# Tuning a nanobody against the helical face of a carrier domain

A surface that mixes hydrocarbon with charge poses a chemical problem: a binder must cover the greasy side chains while replacing the water that nearby polar groups lose. The target here, a carrier domain-containing protein from Pseudomonadota, presents such a surface, with helical alanines and isoleucines beside glutamine and acidic residues. All structures and outcomes below are computed, with a predicted interface score, not an assay, deciding each verdict.

Target sequence: MEPKQLVDALIAIIGQIQTDSELECPPLTGATKPVGAVPEFDSKVWPVATTILATEINVPIPDDVNIFIDETTKAPRSIEEIAVFVCELQKKQGEKQAAA

Starting nanobody: QLQLVETGGGLVKPGGSLRLSCVVSGFNSGPLPMAWVRQAPGKELEWVSSISMLGFTTYYEDSVKGRFTISTDNAKNTLYLQMSSLKPEDTAVYYCARPRRLLSPEYYWGQGTQVTVSS

Co-folded model of the target and the binder:
Amino acid sequence: MEPKQLVDALIAIIGQIQTDSELECPPLTGATKPVGAVPEFDSKVWPVATTILATEINVPIPDDVNIFIDETTKAPRSIEEIAVFVCELQKKQGEKQAAA
Amino acid sequence: QLQLVETGGGLVKPGGSLRLSCVVSGFNSGPLPMAWVRQAPGKELEWVSSISMLGFTTYYEDSVKGRFTISTDNAKNTLYLQMSSLKPEDTAVYYCARPRRLLSPEYYWGQGTQVTVSS
Repeated sequence: MEPKQLVDALIAIIGQIQTDSELECPPLTGATKPVGAVPEFDSKVWPVATTILATEINVPIPDDVNIFIDETTKAPRSIEEIAVFVCELQKKQGEKQAAA
Repeated sequence: QLQLVETGGGLVKPGGSLRLSCVVSGFNSGPLPMAWVRQAPGKELEWVSSISMLGFTTYYEDSVKGRFTISTDNAKNTLYLQMSSLKPEDTAVYYCARPRRLLSPEYYWGQGTQVTVSS
């Protein structure tokens, strides 16, 4: 899945989480940082959003990987940055399967 | 208030095709993972196919793989099951199923649509 498709998927997933929880959702773009910008989008919600995304792309995302916050800098990622990060995880999974 | 309505069933000869539709309407009718299940006369409910929230990942029961295709049109809040190479053993009432909310164990079902495959 290409980064642009992942951006669209992330926007749809986060939007549906907010709707299902009866929470407000600001307009979402690739520049939006879900942690901080989206109401009540905290560590209780991150696993739900990650699991839904992993199912859509059919690529496991390890439990110790945080797609929403860069653990080195502690900075929240934008949706576009999350999409690029996940696209690279997807490529690494494909490379491992091909080498085996 | 959430409603699921299946249509598209009917009588068809072996080897024929049908396309089932399931329209989702009402409160909180946005995209969620969905499934088709069926119940043949005198049998228990059998899972047929499932689709992920946005439609990119699909799953099939072994006996229908290669013959059935699940899909969604989220702009129309509609789930589809395209059935081809139909066999008499596919005769059943077909239901679409959707959770009430994300990760809810409770599923909503439609009233079902009858598919009959007979000479």

Numbering is sequential along each chain, with no antibody scheme applied. Each mutant is built from and compared with the working design, the best so far, and its mutations carry forward only where stated.

## 1. G30A + R101G

In the binder's CDR1, Gly30 grazes target Gln16. In CDR3, Arg101 lies against target Asp20, hydrogen-bonds to its backbone and forms a salt bridge with target Glu22. The mutant underperforms badly in silico, with no reliable placement on the target. Either the added methyl group or the missing arginine could be responsible.

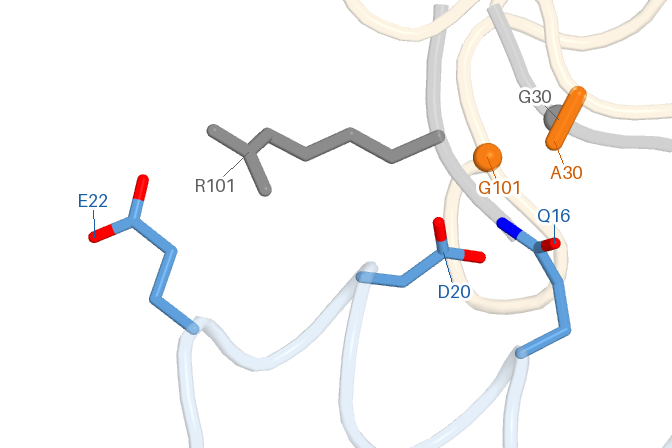
G30A + R101G near target Gln16, Asp20 and Glu22, with old side chains gray, new ones orange and target residues blue. Throughout, dashed lines are the polar contacts of just the one model drawn; the text goes by what most predictions agree on, which may be fewer bonds.

## 2. S52T + L54I

In CDR2, Ser52 hydrogen-bonds to target Glu56. Binder Leu54 covers target Ala9, Ala12, Ile13 and Glu56, bonding to the last through its backbone. The mutant is about level by the score. Thr52 adds packing against target Thr55 and Glu56, while Ile54 loses target Ala12 and Ile13, so gains and losses may cancel.

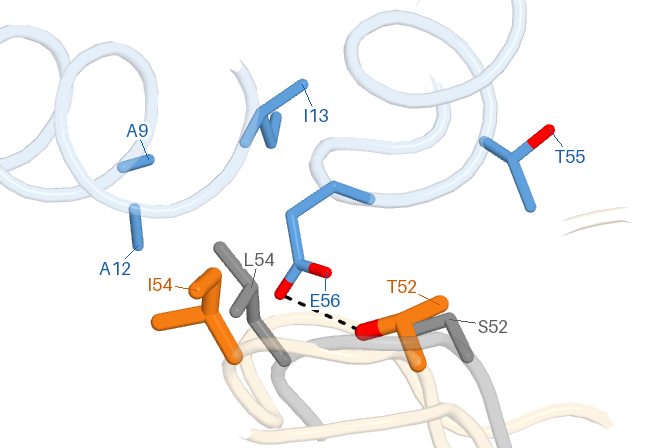
S52T + L54I beside target Ala9, Ala12, Ile13, Thr55 and Glu56.

## 3. F56M + T57D

Phe56 of CDR2 rests against target Met1 and Glu56, and its neighbor Thr57 hydrogen-bonds to the target backbone at Thr55 and Glu56. The pair is predicted to impair binding severely, and no dependable complex emerges. Placing an aspartate near acidic Glu56 is a plausible cause, though the methionine may contribute.

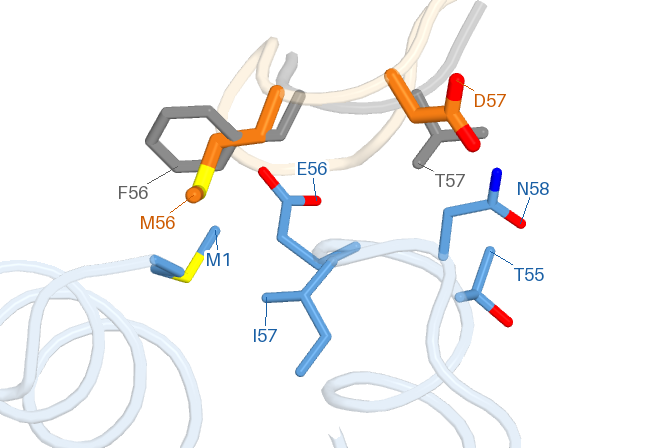
F56M + T57D with target Met1, Thr55, Glu56 and Asn58.

## 4. N28Y

Asn28 in CDR1 hydrogen-bonds to target Gln16 and Asp20. With tyrosine here, the mutant is inferior by the score. The ring instead meets target Thr19 and Glu22, with a hydrogen bond to the latter. The short amide probably suits the original polar pair in a way that these new contacts do not repay.

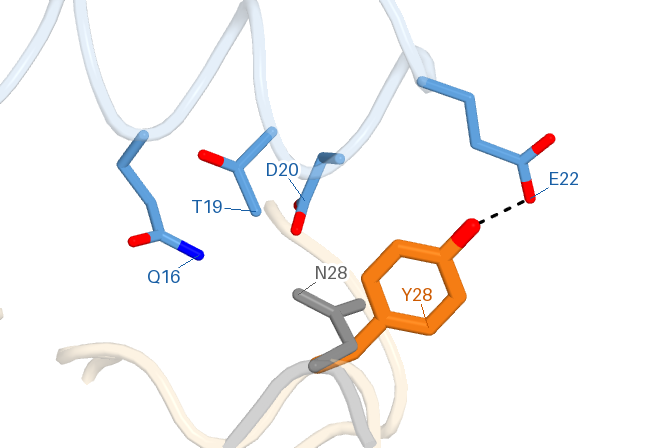
N28Y among target Gln16, Thr19, Asp20 and Glu22.

## 5. G55I

Gly55 sits within CDR2, in slight contact with target Glu56. Isoleucine is expected to hurt greatly, and the binder's position becomes uncertain. Glycine permits backbone angles that a branched residue resists, so the mutation may distort the turn that presents its neighbors to the target.

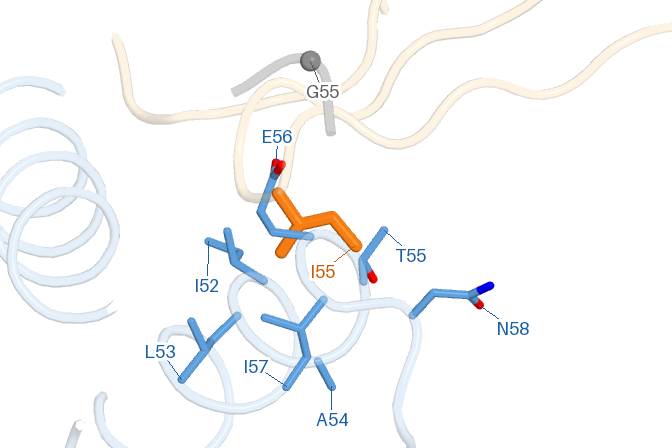
G55I laid onto the working design's pose, near target Thr55, Glu56 and Ile57.

## 6. L54E + L103I

Binder Leu54 lies over target Ala9, Ala12, Ile13 and Glu56, while Leu103 of CDR3 touches target Val48. This mutant is far inferior by the score and lacks a credible docking. Glutamate would put charge on a nonpolar patch beside another acid, which seems more disruptive than exchanging leucine for its isomer, although neither is tested alone.

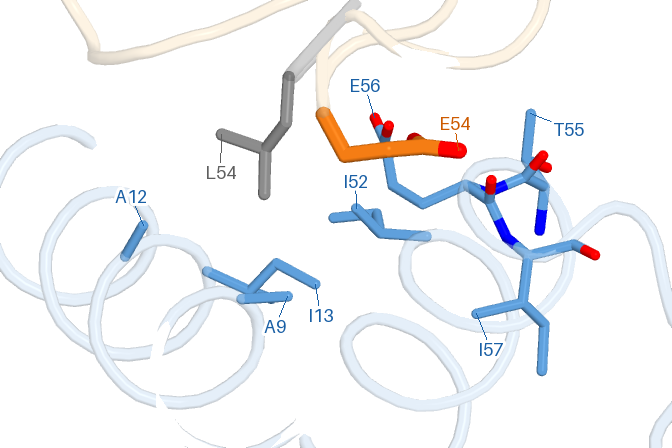
L54E overlaid on the working design's pose, with target Ala9, Ala12, Ile13 and Glu56.

## 7. S52T + F56L

Binder Ser52 makes a hydrogen bond to target Glu56, and binder Phe56 contacts target Met1 and Glu56. The mutant outperforms in silico and becomes the working design.

Thr52 keeps the hydrogen bond and adds packing against target Thr55 and Glu56. Leu56 gives up Met1 but holds Glu56, which also gains a bond from the backbone of binder Gly55. The loop may fit more closely around the glutamate, but neither mutation can take sole credit.

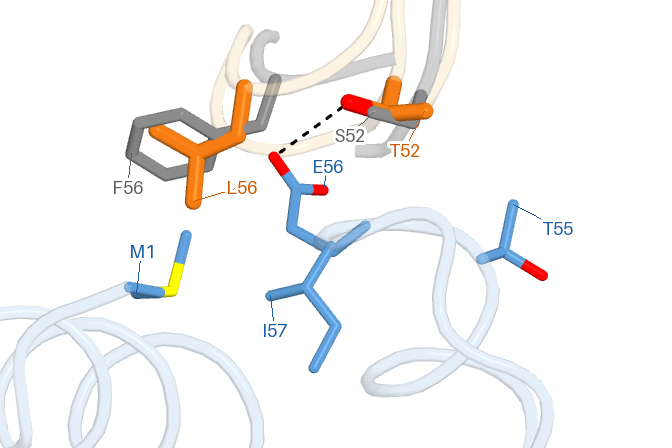
S52T + F56L around target Met1, Thr55, Glu56 and Ile57.

## 8. R101G

Binder Arg101 still bonds to the backbone of target Asp20 and pairs with target Glu22. Removing its side chain is predicted to improve binding, and the mutation is kept.

Gly101 only brushes Asp20, while binder Ser29 gains a backbone hydrogen bond to target Gln16. An exposed salt bridge may be worth little once the cost of ordering arginine is paid. The result also casts suspicion on G30A in mutant 1, though the background differs.

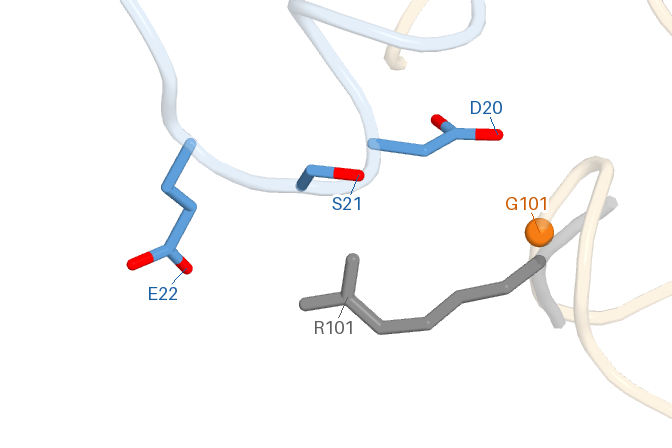
R101G next to target Asp20, Ser21 and Glu22.

## 9. L32Y + T52K

Leu32 of CDR1 skims target Gln16 and Asp20, while binder Thr52 nestles against target Thr55 and Glu56. Together the mutations are expected to hurt severely, leaving no trustworthy bound arrangement. Lysine might seem a match for Glu56, but it may be too long for the space threonine fills. The tyrosine's effect cannot be separated here.

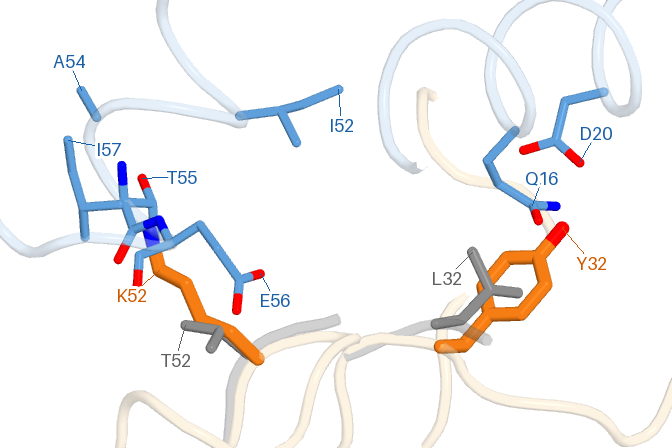
L32Y + T52K superimposed on the working design's pose, with target Gln16, Asp20, Thr55 and Glu56.

## 10. S29T + L102Y

The backbone of binder Ser29 bonds to target Gln16. Leu102 in CDR3 presses against target Gln16 and Ile52, with a backbone bond to target Asp20. The mutant underperforms by a wide margin in silico, and its docking is unresolved. A tyrosine ring may be too bulky between the target helices, although Thr29 could also disturb CDR1.

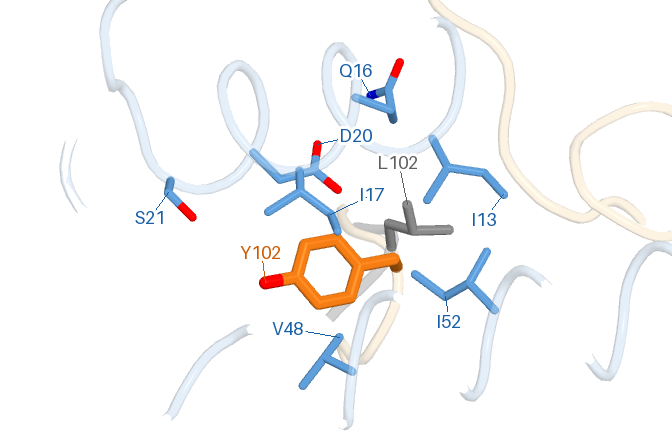
L102Y amid target Ile13, Gln16, Ile17, Asp20 and Ile52.

## 11. Y59I

Tyr59, at the end of CDR2, touches target Thr55 and Asn58 and hydrogen-bonds to the Thr55 backbone. Isoleucine is predicted to impair binding. It makes no lasting target contact, presumably because it lacks both the reach and the hydroxyl of tyrosine.

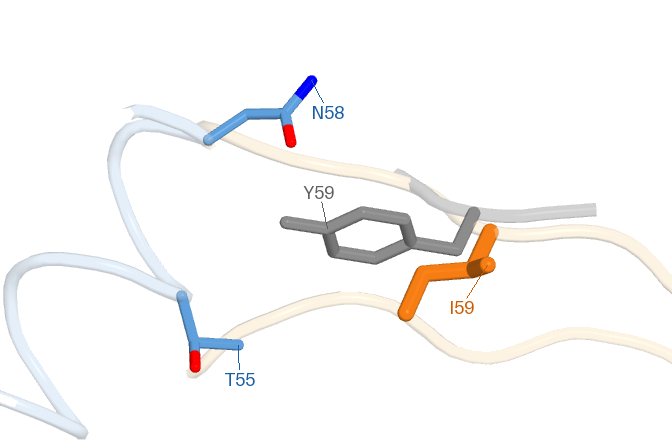
Y59I opposite target Thr55 and Asn58.

## 12. L32H + L54P

Binder Leu32 has only glancing contact with target Gln16 and Asp20, whereas binder Leu54 covers target Ala9 and Ala12 and bonds through its backbone to target Glu56. By the score, the mutant is greatly inferior, and it cannot be placed reliably. Proline has no backbone NH to donate and restricts loop shape, making it the likelier cause, though histidine is not cleared.

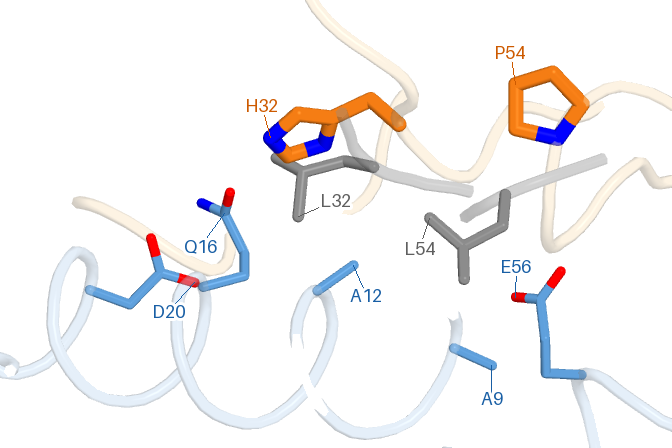
L32H + L54P laid onto the working design's pose, near target Ala9, Ala12, Gln16, Asp20 and Glu56.

## 13. L56V + G101H

Binder Leu56 holds target Glu56 through packing and a backbone bond, and binder Gly101 sits at the edge of target Asp20. These mutations are predicted to impair binding heavily, with no convincing complex. Valine's branch close to the backbone might strain CDR2, or histidine might fit poorly in CDR3. The contacts do not settle it.

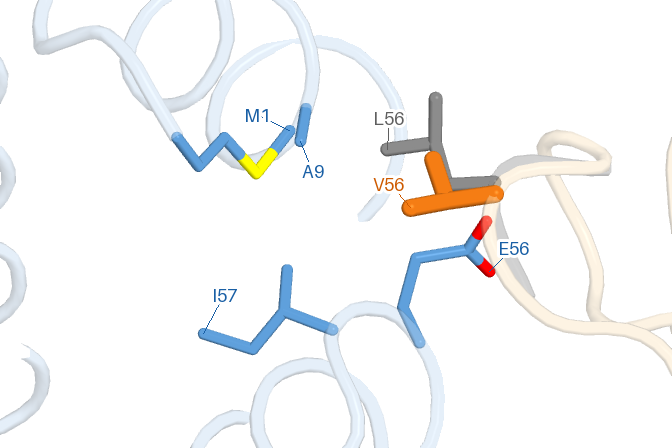
L56V with target Met1, Ala9, Glu56 and Ile57.

## 14. L32Y + G101K

Binder Leu32 and Gly101 both lie just within reach of target Asp20, and Leu32 also grazes target Gln16. The mutant is superior by the score, so both mutations enter the working design.

Tyr32 lies against Asp20 and hydrogen-bonds to it, while Lys101 bonds to its backbone. Binder Pro31 now engages target Gln16, and binder Leu102 reaches target Ile17, although binder Ser29 and Tyr59 lose hydrogen bonds. Two loops converging on Asp20 plausibly explain the gain. Since tyrosine is accommodated here, T52K looks the likelier problem in mutant 9.

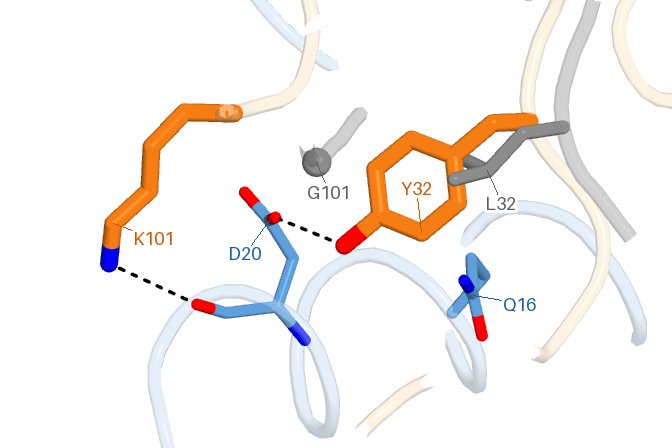
L32Y + G101K beside target Gln16 and Asp20.

## 15. L102Q

Binder Leu102 now contacts target Gln16, Ile17, Asp20 and Ile52. Glutamine in its place underperforms in silico. It retains Ile52 and Asp20, including the backbone bond, but loses Gln16 and Ile17. A polar amide is probably a poorer filler for this partly hydrophobic space.

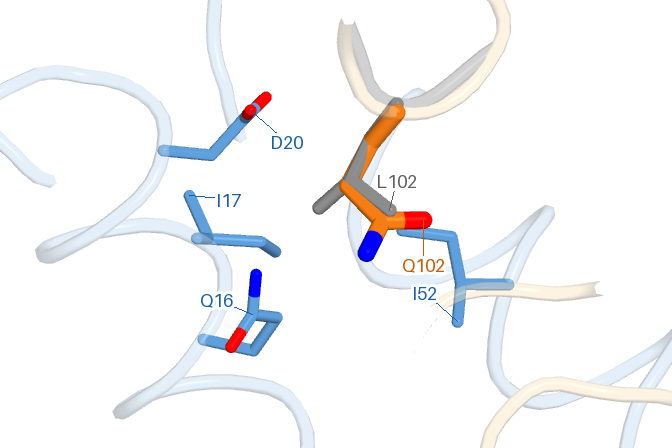
L102Q among target Gln16, Ile17, Asp20 and Ile52.

## 16. Y32N

Binder Tyr32 supplies both packing and a hydrogen bond to target Asp20. Shortening it to asparagine is expected to hurt. Asn32 merely brushes target Gln16, and binder Pro31 and Lys101 lose their hydrogen bonds, although binder Asn28 gains one to Asp20. The ring's reach appears to matter, perhaps also for positioning its neighbors.

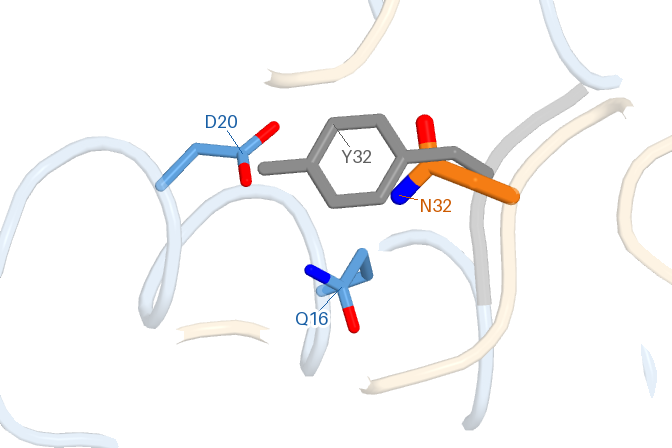
Y32N facing target Gln16 and Asp20.

## 17. M53N + L56H

In CDR2, Met53 lies against target Ile13 and Gln16, and Leu56 against target Glu56. Both bond to Glu56 through their backbones. The mutant is far inferior by the score.

Asn53 gains a hydrogen bond to Gln16, and His56 adds one to Glu56 while touching target Met1. However, position 53 loses its packing, and binder Pro31 and Leu102 lose contacts too. The new polar bonds apparently fail to repay the lost burial, though the blame cannot be divided between the mutations.

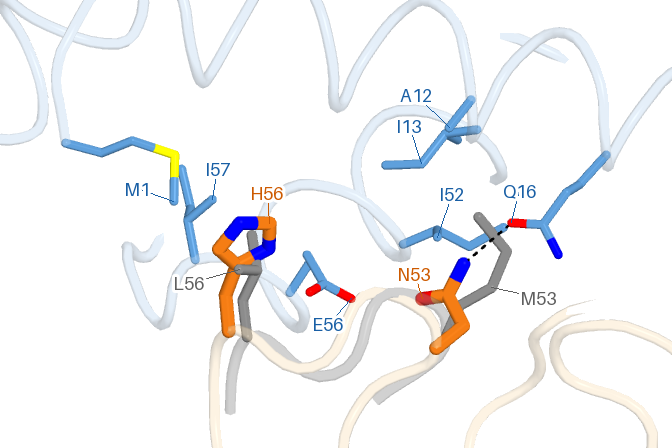
M53N + L56H with target Met1, Ile13, Gln16 and Glu56.

## What this target wants from a binder

Mutant 14 is the best design overall. It carries L32Y + S52T + F56L + R101K relative to the start, which it far outperforms in silico.

Final nanobody: QLQLVETGGGLVKPGGSLRLSCVVSGFNSGPYPMAWVRQAPGKELEWVSSITMLGLTTYYEDSVKGRFTISTDNAKNTLYLQMSSLKPEDTAVYYCARPRKLLSPEYYWGQGTQVTVSS

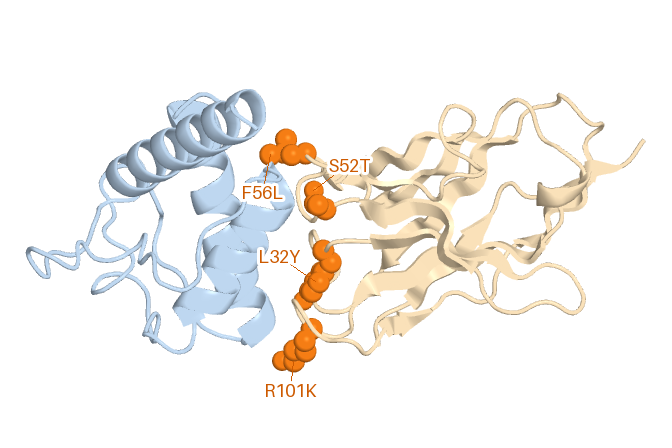
The whole final complex, with the target pale blue, the binder pale orange and side chains that differ from the start as orange spheres.

The predictions favor a CDR2 that wraps target Glu56 in hydrogen bonds, many from the backbone of binder residues 53 to 56. The preferred loop has a small hydroxyl residue at 52 and glycine at 55, with Thr52 and Leu56 favored as a pair. Nearby, tyrosine is preferred to isoleucine at binder position 59.

They also favor nonaromatic hydrophobic side chains across the helices: Met53 on target Ile13, Leu54 on target Ala9 and Ala12, Leu102 on target Ile17 and Ile52, and Leu103 on target Val48, Thr51 and Ile52. At target Asp20, the favored partner is the long, hydrogen-bonding Tyr32, accompanied by Lys101. A salt bridge to target Glu22 appears dispensable.

Single mutations argue against enlarging binder Asn28 or Gly55, shortening Tyr32 and making Leu102 polar. Paired mutations suggest, less firmly, avoiding acids near target Glu56, proline at binder position 54, bulk at 30, 52 or 102, and any trade of hydrophobic packing in CDR2 for extra hydrogen bonds.